# Designing a nanobody against chromosome partitioning protein ParB

Target, ParB from Alphaproteobacteria: MMNEVLVRLDEIYVPVKLRKTLDEAEIEKIAESVMAEEAQRPVQVRQGKGRYVLISGLNQLEAVRALGEDTIQALIVQARRT

Starting nanobody, numbered sequentially: QVQLQESGGGLVQAGGSLRLSCTTSGLTGGIYFVSWFRQAPGEEREFVGAIYVKDGRADYADSVKGRFTISRDNAKNTFYLQMNSLKTEDTAVYYCAAFARDDDSSLSYKLYWGQGTQVTVSS

Computed backbone of the complex, before any changes:
Amino acid sequence: MMNEVLVRLDEIYVPVKLRKTLDEAEIEKIAESVMAEEAQRPVQVRQGKGRYVLISGLNQLEAVRALGEDTIQALIVQARRT
Amino acid sequence: QVQLQESGGGLVQAGGSLRLSCTTSGLTGGIYFVSWFRQAPGEEREFVGAIYVKDGRADYADSVKGRFTISRDNAKNTFYLQMNSLKTEDTAVYYCAAFARDDDSSLSYKLYWGQGTQVTVSS
Repeated sequence: MMNEVLVRLDEIYVPVKLRKTLDEAEIEKIAESVMAEEAQRPVQVRQGKGRYVLISGLNQLEAVRALGEDTIQALIVQARRT
Repeated sequence: QVQLQESGGGLVQAGGSLRLSCTTSGLTGGIYFVSWFRQAPGEEREFVGAIYVKDGRADYADSVKGRFTISRDNAKNTFYLQMNSLKTEDTAVYYCAAFARDDDSSLSYKLYWGQGTQVTVSS
């Protein structure tokens, strides 16, 4: 796992286009998984200007935020157009 | 206003039983699950178990399986932790927490915490 780090939630910018991917049922399932101490997939971010920019995993981010955590596991990815 | 209130804690002999209650209010947007945690002095908070409101399924930590049962009474907005065959290592402050929304118009889930109730198991 390359570039996986703990990132503060307040350092992650959520692009407007991703907000349409919010899914209450998925957030519920993720929160259940976290509470059961199951392994979690990291969110994907890229380095932005001053903050990270979320690429994927908004439901994971929102579940972790709802549970009151300040940080999240993130994979820093290259900004490749593929 | 959101409130979670634990009750039913106290002193009990090892091998005995105790039932904790968690009464919820202000969560009109709905409760998706309720969890119980415990924390002994100088230790990290430990997951005890959870009940998932939609299907009534419950999960438990290995250390309490077969001894503890979580249940609910929707009519009273109350969740229970039945603790049987208590051991001295069960001594802790017990907390309930609800993963919920505080009203129907809210899109934000949050984990709401109670204040805790002390359980002391004597030998």

All structures and binding outcomes here come from computational prediction, not measurement.

## Contacts across the three CDRs

Does binding go down with isoleucine in place of the nanobody's Phe33?

Prediction: Yes, it goes down, so the starting design remains the current lead. Phe33, in CDR1, rests against the target's Ala31, Glu32 and Met35. The mutant has no reliable pose, perhaps because a smaller side chain covers this patch poorly in this setting.

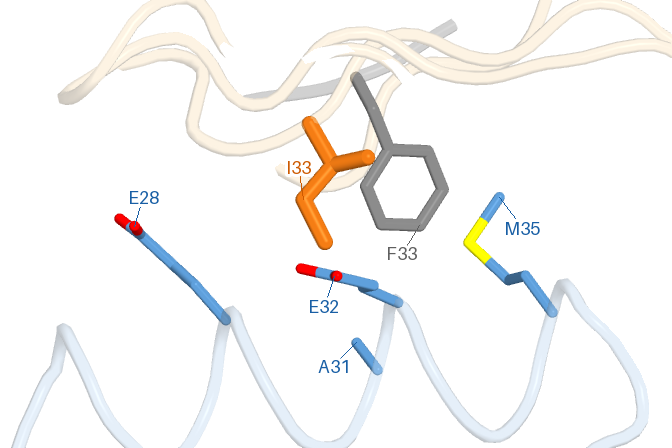
Isoleucine in place of Phe33 near Ala31, Glu32 and Met35, with the old side chain gray, the new one orange and target residues blue. Each close-up shows one of several predicted models, with close polar atoms joined by dashes; the text counts only contacts that most of the models share.

How would arginine in place of Tyr52, leucine in place of Ser108 and phenylalanine in place of Tyr109 change engagement with the target?

Prediction: They strengthen it, and this mutant becomes the current lead. In CDR2, Arg52 keeps tyrosine's packing on the target's Glu32 and forms a salt bridge to it, while the nanobody's Arg57 loses its own. In CDR3, Leu108 reaches the target's Leu22, and Phe109 adds Ile27 to its Glu24 contact. Extra hydrophobic contact may help, but no single substitution can be credited.

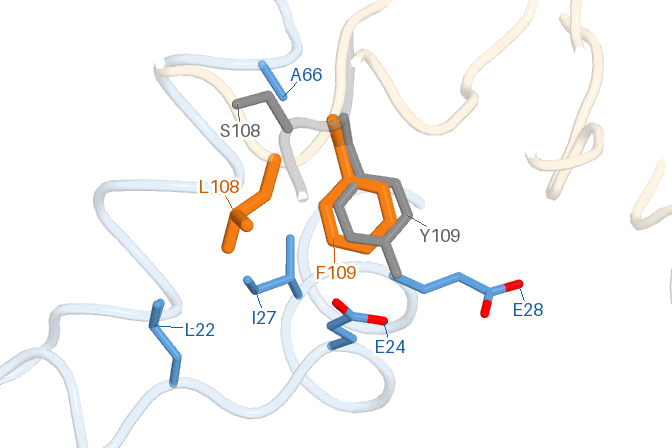
Phenylalanine in place of Tyr109 and leucine in place of Ser108, with target Leu22, Glu24 and Ile27.

Does phenylalanine in place of Leu111 compromise binding relative to the current lead?

Prediction: Yes, it does. Leu111, in CDR3, touches the target's Met35 and Leu67 and makes a backbone-to-backbone hydrogen bond with Ala66. The mutant cannot be placed confidently, suggesting that a rigid ring fits less well.

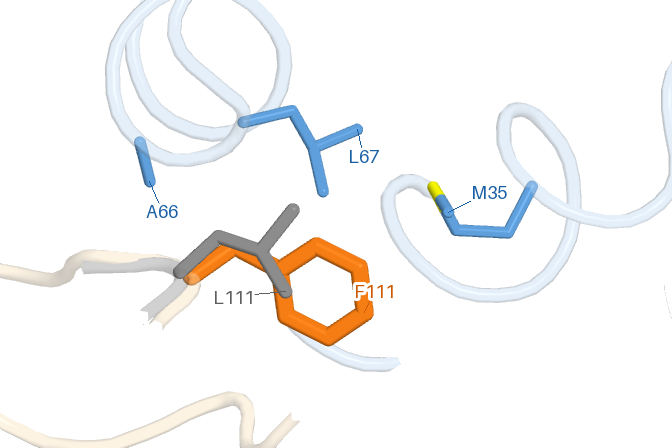
Phenylalanine in place of Leu111, with target Met35, Ala66 and Leu67.

Is the mutant with valine in place of both Phe33 and Phe109 an upgrade or a downgrade?

Prediction: A steep downgrade, with no dependable pose. One ring covers the target's Ala31, Glu32 and Met35, the other Glu24 and Ile27. Shrinking both probably sacrifices too much packing.

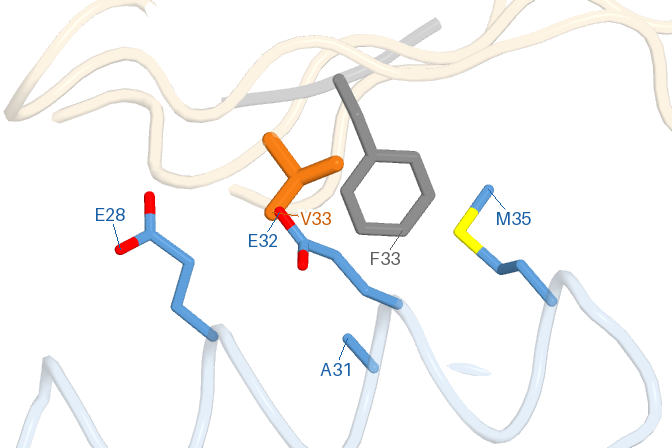
Valine in place of Phe33, with target Ala31, Glu32 and Met35.

## The CDR3 face and neighboring CDR1 positions

Does alanine in place of Phe99 tend to improve or spoil binding?

Prediction: It spoils it badly. Phe99, in CDR3, lies against the target's nonpolar Ala31, Ala66 and Leu67. A methyl group is unlikely to fill that space, and no convincing complex emerges.

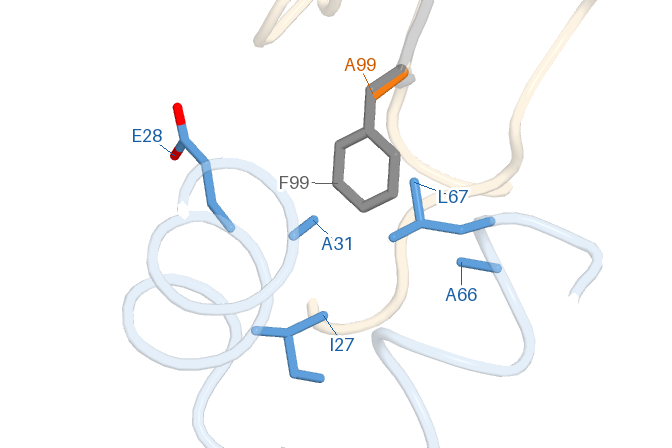
Alanine in place of Phe99, laid onto the earlier pose beside target Ala31, Ala66 and Leu67.

Would a mutant with tyrosine in place of both Ser35 and Phe109 outcompete the current lead?

Prediction: No, it would lose by a wide margin, and its pose is uncertain. Ser35, in CDR1, only grazes the target's Met35, while Phe109 sits on Glu24 and Ile27. A large ring at 35 might crowd the interface, but this pair cannot separate the two effects.

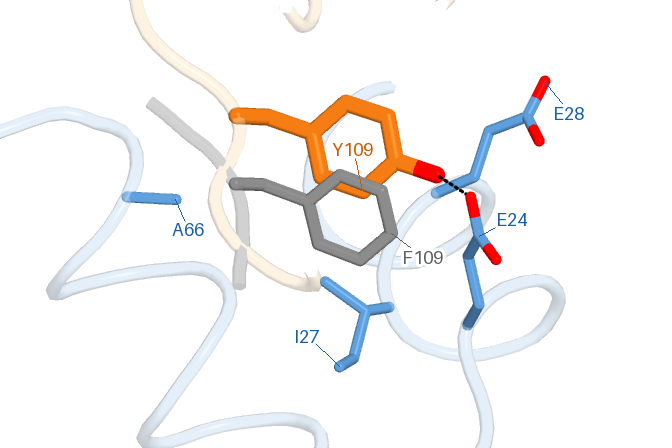
Tyrosine in place of Phe109, with target Glu24 and Ile27.

Does binding drop with glutamine in place of Ser35, alanine in place of Arg101 and serine in place of Leu111?

Prediction: Yes, sharply, leaving no reliable pose. The substitutions remove Arg101's salt bridge to the target's Glu24 and the leucine side chain that meets Met35 and Leu67, while enlarging position 35. Any of these could contribute.

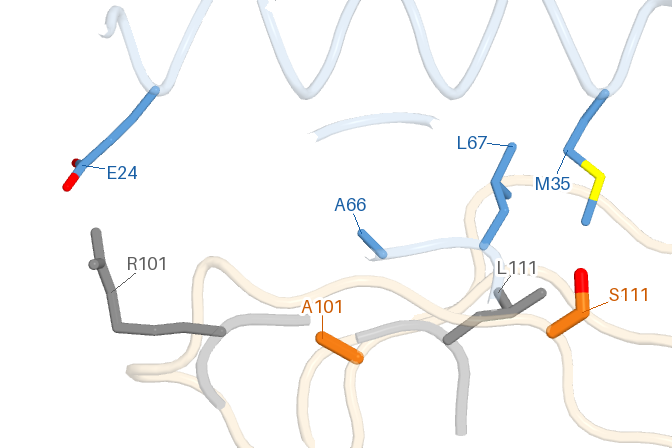
Serine in place of Leu111 and alanine in place of Arg101, with target Glu24, Met35 and Leu67.

How would asparagine in place of Phe109 change engagement?

Prediction: It weakens it greatly, and the mutant finds no settled position. A short polar amide is probably a poor replacement for a ring lying across the target's Glu24 and Ile27.

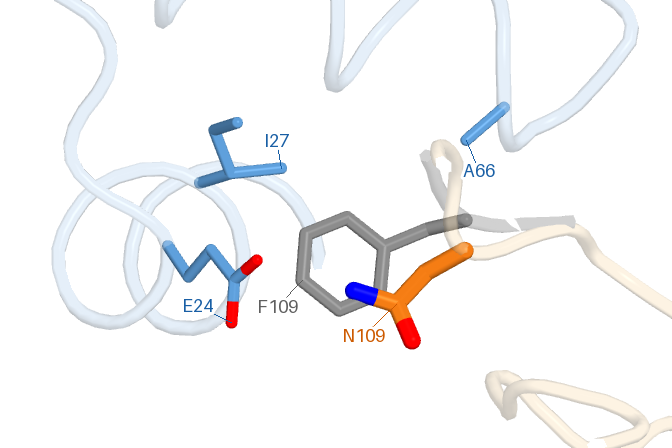
Asparagine in place of Phe109, laid onto the earlier pose beside target Glu24 and Ile27.

## CDR1 and CDR3 along the acidic helix

Does isoleucine in place of Phe33 compromise binding now that the current lead carries Arg52, Leu108 and Phe109?

Prediction: No, it is an improvement and is carried forward. Ile33 keeps the target's Glu32 and Met35 and trades Ala31 for Glu28. The same substitution fares worse in the starting design, so its value appears to depend on the surrounding residues.

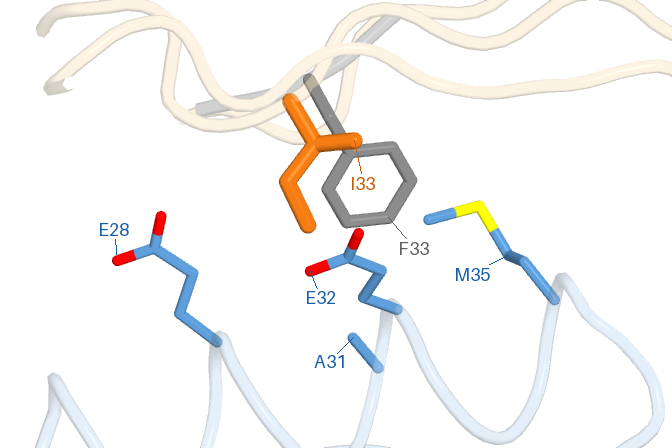
Isoleucine in place of Phe33, with target Glu28, Ala31, Glu32 and Met35.

Are glutamine in place of Ser35, arginine in place of Phe99 and isoleucine in place of Leu107 together an upgrade or a downgrade?

Prediction: A large downgrade, without a trustworthy pose. Ser35 and Leu107 only brush the target's Met35 and Glu24, respectively. Putting a charge where Phe99 meets Ala31, Ala66 and Leu67 is a plausible cause, though it is not tested alone.

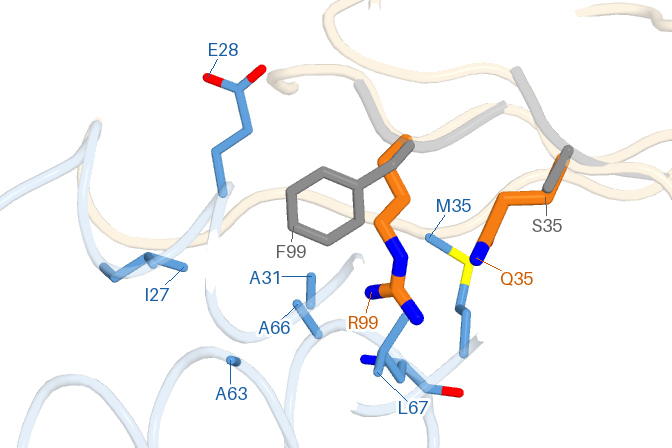
Arginine in place of Phe99 and glutamine in place of Ser35, laid onto the earlier pose beside target Ala31, Met35, Ala66 and Leu67.

Do arginine in place of Tyr32 and isoleucine in place of Asp102 tend to improve or spoil binding?

Prediction: They improve it, and both enter the current lead. Arg32, in CDR1, retains tyrosine's packing on the target's Glu28 and adds salt bridges to Glu24 and Glu28. Position 102, in CDR3, makes no lasting contact either way, though it sheds a negative charge. The nanobody's Phe99, Leu107 and Phe109 also gain contacts with the target's Ile27, Leu22 and Glu28, respectively. Better charge matching may explain the pair's advantage.

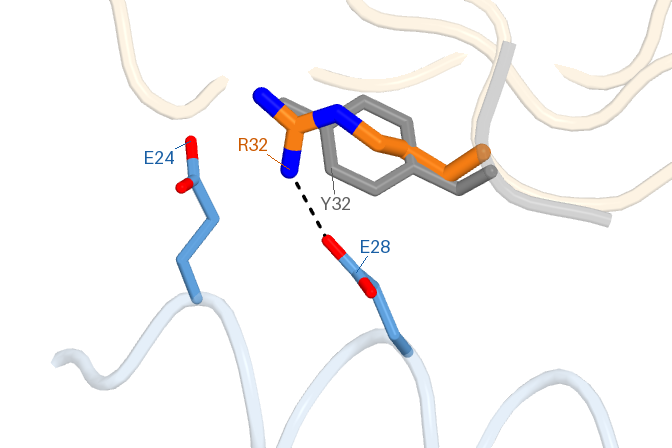
Arginine in place of Tyr32, with target Glu24 and Glu28.

Would a mutant with leucine in place of Val34, glutamine in place of Leu107 and proline in place of Leu108 outcompete the current lead?

Prediction: No, it would fall far behind, with no credible pose. Val34, in CDR1, has no stable target contact, Leu107 now rests on the target's Leu22 and Glu24, and Leu108 skims Glu62. Glutamine may weaken that packing, and proline may distort the loop.

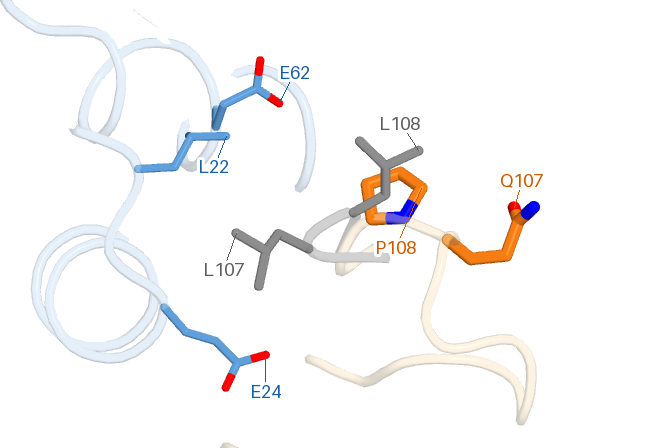
Glutamine in place of Leu107 and proline in place of Leu108, laid onto the earlier pose beside target Leu22, Glu24 and Glu62.

Does binding go down with only leucine in place of Val34?

Prediction: Yes, though less than with the triple mutant. Neither side chain contacts the target consistently, so the contacts do not explain the loss.

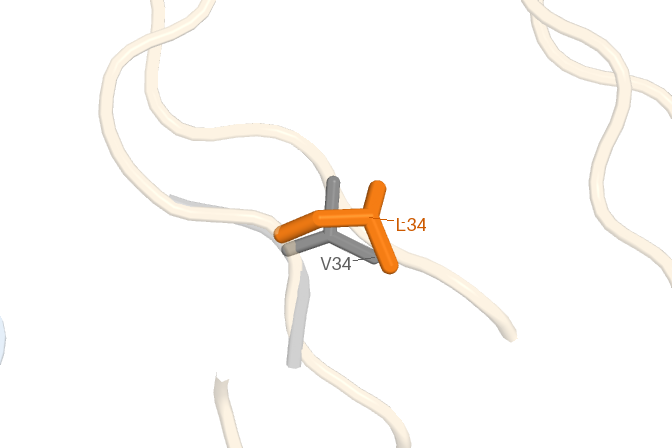
Leucine in place of Val34, with no target residue close enough to draw.

## CDR3 positions 109 and 111

How would tyrosine in place of Leu111 change engagement?

Prediction: It weakens it greatly. Tyr111 keeps the contacts with the target's Met35 and Leu67 and the backbone bond to Ala66. Elsewhere, the nanobody's Leu108 gains the target's Glu62, framework Phe47 loses Ala36, and Asp59 moves away from the like-charged Glu38. These shifts hint at repositioning but do not explain so large a loss.

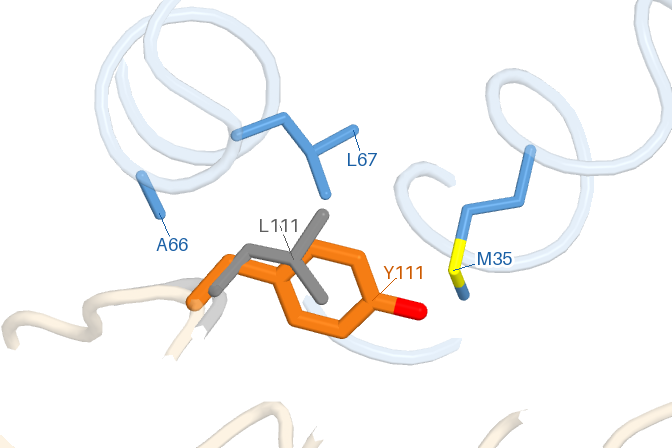
Tyrosine in place of Leu111, with target Met35, Ala66 and Leu67.

Does tyrosine in place of Phe109, on its own, compromise binding?

Prediction: No, it improves binding and joins the current lead. The ring leaves the target's Glu24 but stays on Ile27 and Glu28. Tyr109 adds a hydrogen bond to Glu28 and backbone-mediated ones to Glu62 and Arg65, which plausibly account for the gain. The nanobody's Leu107 also picks up the target's Asp23, although Asp59 approaches the like-charged Glu32. The earlier loss with Tyr109 may therefore reflect the accompanying Tyr35 or the different background.

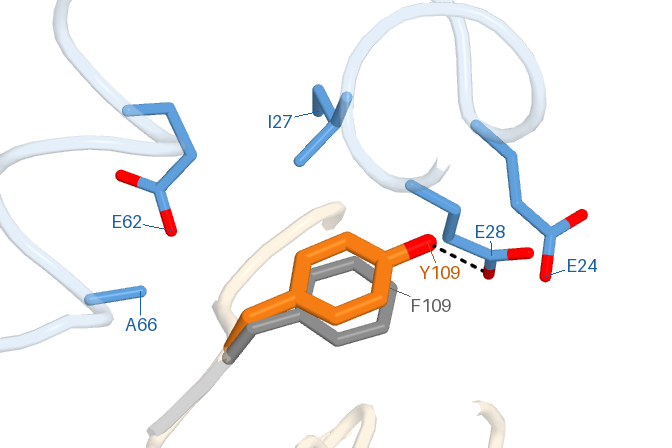
Tyrosine in place of Phe109, with target Ile27, Glu28 and Glu62.

Are lysine in place of Tyr109 and asparagine in place of Leu111 an upgrade or a downgrade?

Prediction: A severe downgrade, with no reliable pose. The mutant gives up the ring on the target's Ile27 and Glu28 and the leucine on Leu67. Lysine's charge seemingly cannot compensate, despite the nearby glutamates.

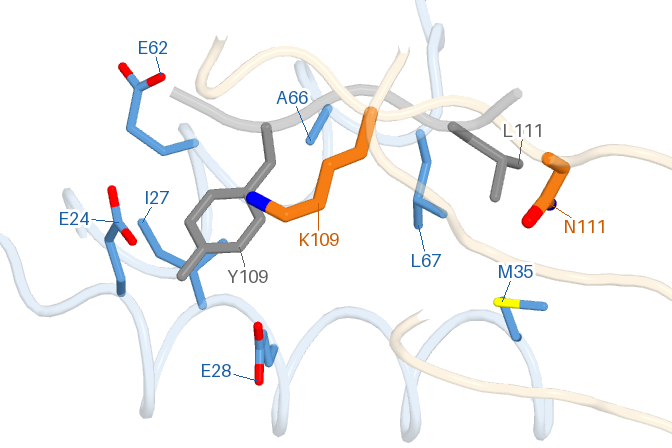
Lysine in place of Tyr109 and asparagine in place of Leu111, with target Ile27, Glu28 and Leu67.

## What ParB wants from a binder

The best design differs from the start by Arg32, Ile33, Arg52, Ile102, Leu108 and the retained or restored residues around them; position 109 has returned to its original tyrosine. It is predicted to bind far better, with a confidently modelled interface.

Final nanobody: QVQLQESGGGLVQAGGSLRLSCTTSGLTGGIRIVSWFRQAPGEEREFVGAIRVKDGRADYADSVKGRFTISRDNAKNTFYLQMNSLKTEDTAVYYCAAFARIDDSSLLYKLYWGQGTQVTVSS

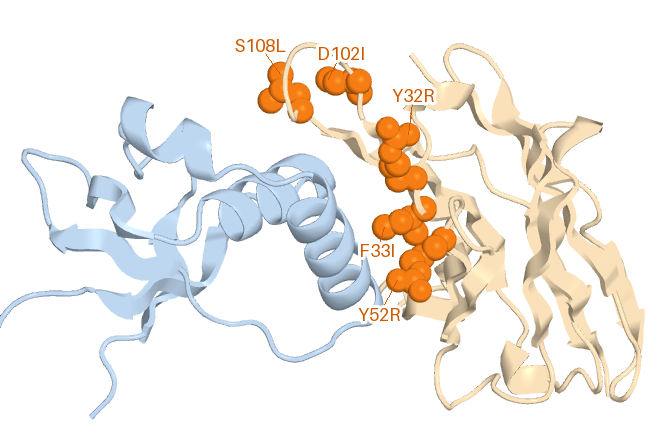
The final complex, with the target pale blue, the nanobody pale orange and side chains that differ from the start as orange spheres.

The predictions favor hydrophobic packing bordered by positive charge. The nanobody's Phe99 covers the target's Ile27, Ala31, Ala66 and Leu67, while Leu111 meets Leu67 and bonds to Ala66's backbone. Ile33 and framework Phe37 and Phe47 gather around the target's Met35, and Leu107 covers Leu22. Position 109 favors an aromatic ring, in the final setting a hydrogen-bonding tyrosine. Arginines at 32, 52 and 101 suit the target's acidic Glu24, Glu28 and Glu32, although they are never introduced or removed singly.

The predictions argue against shrinking Phe99, putting an aromatic ring at 111, using a small polar residue at 109, or replacing Val34 with leucine. Larger residues at 35 and polar ones at 99, 107 or 111 appear only in losing combinations, so they warrant caution. As position 33 shows, a substitution that loses in one background can be worth retesting in another.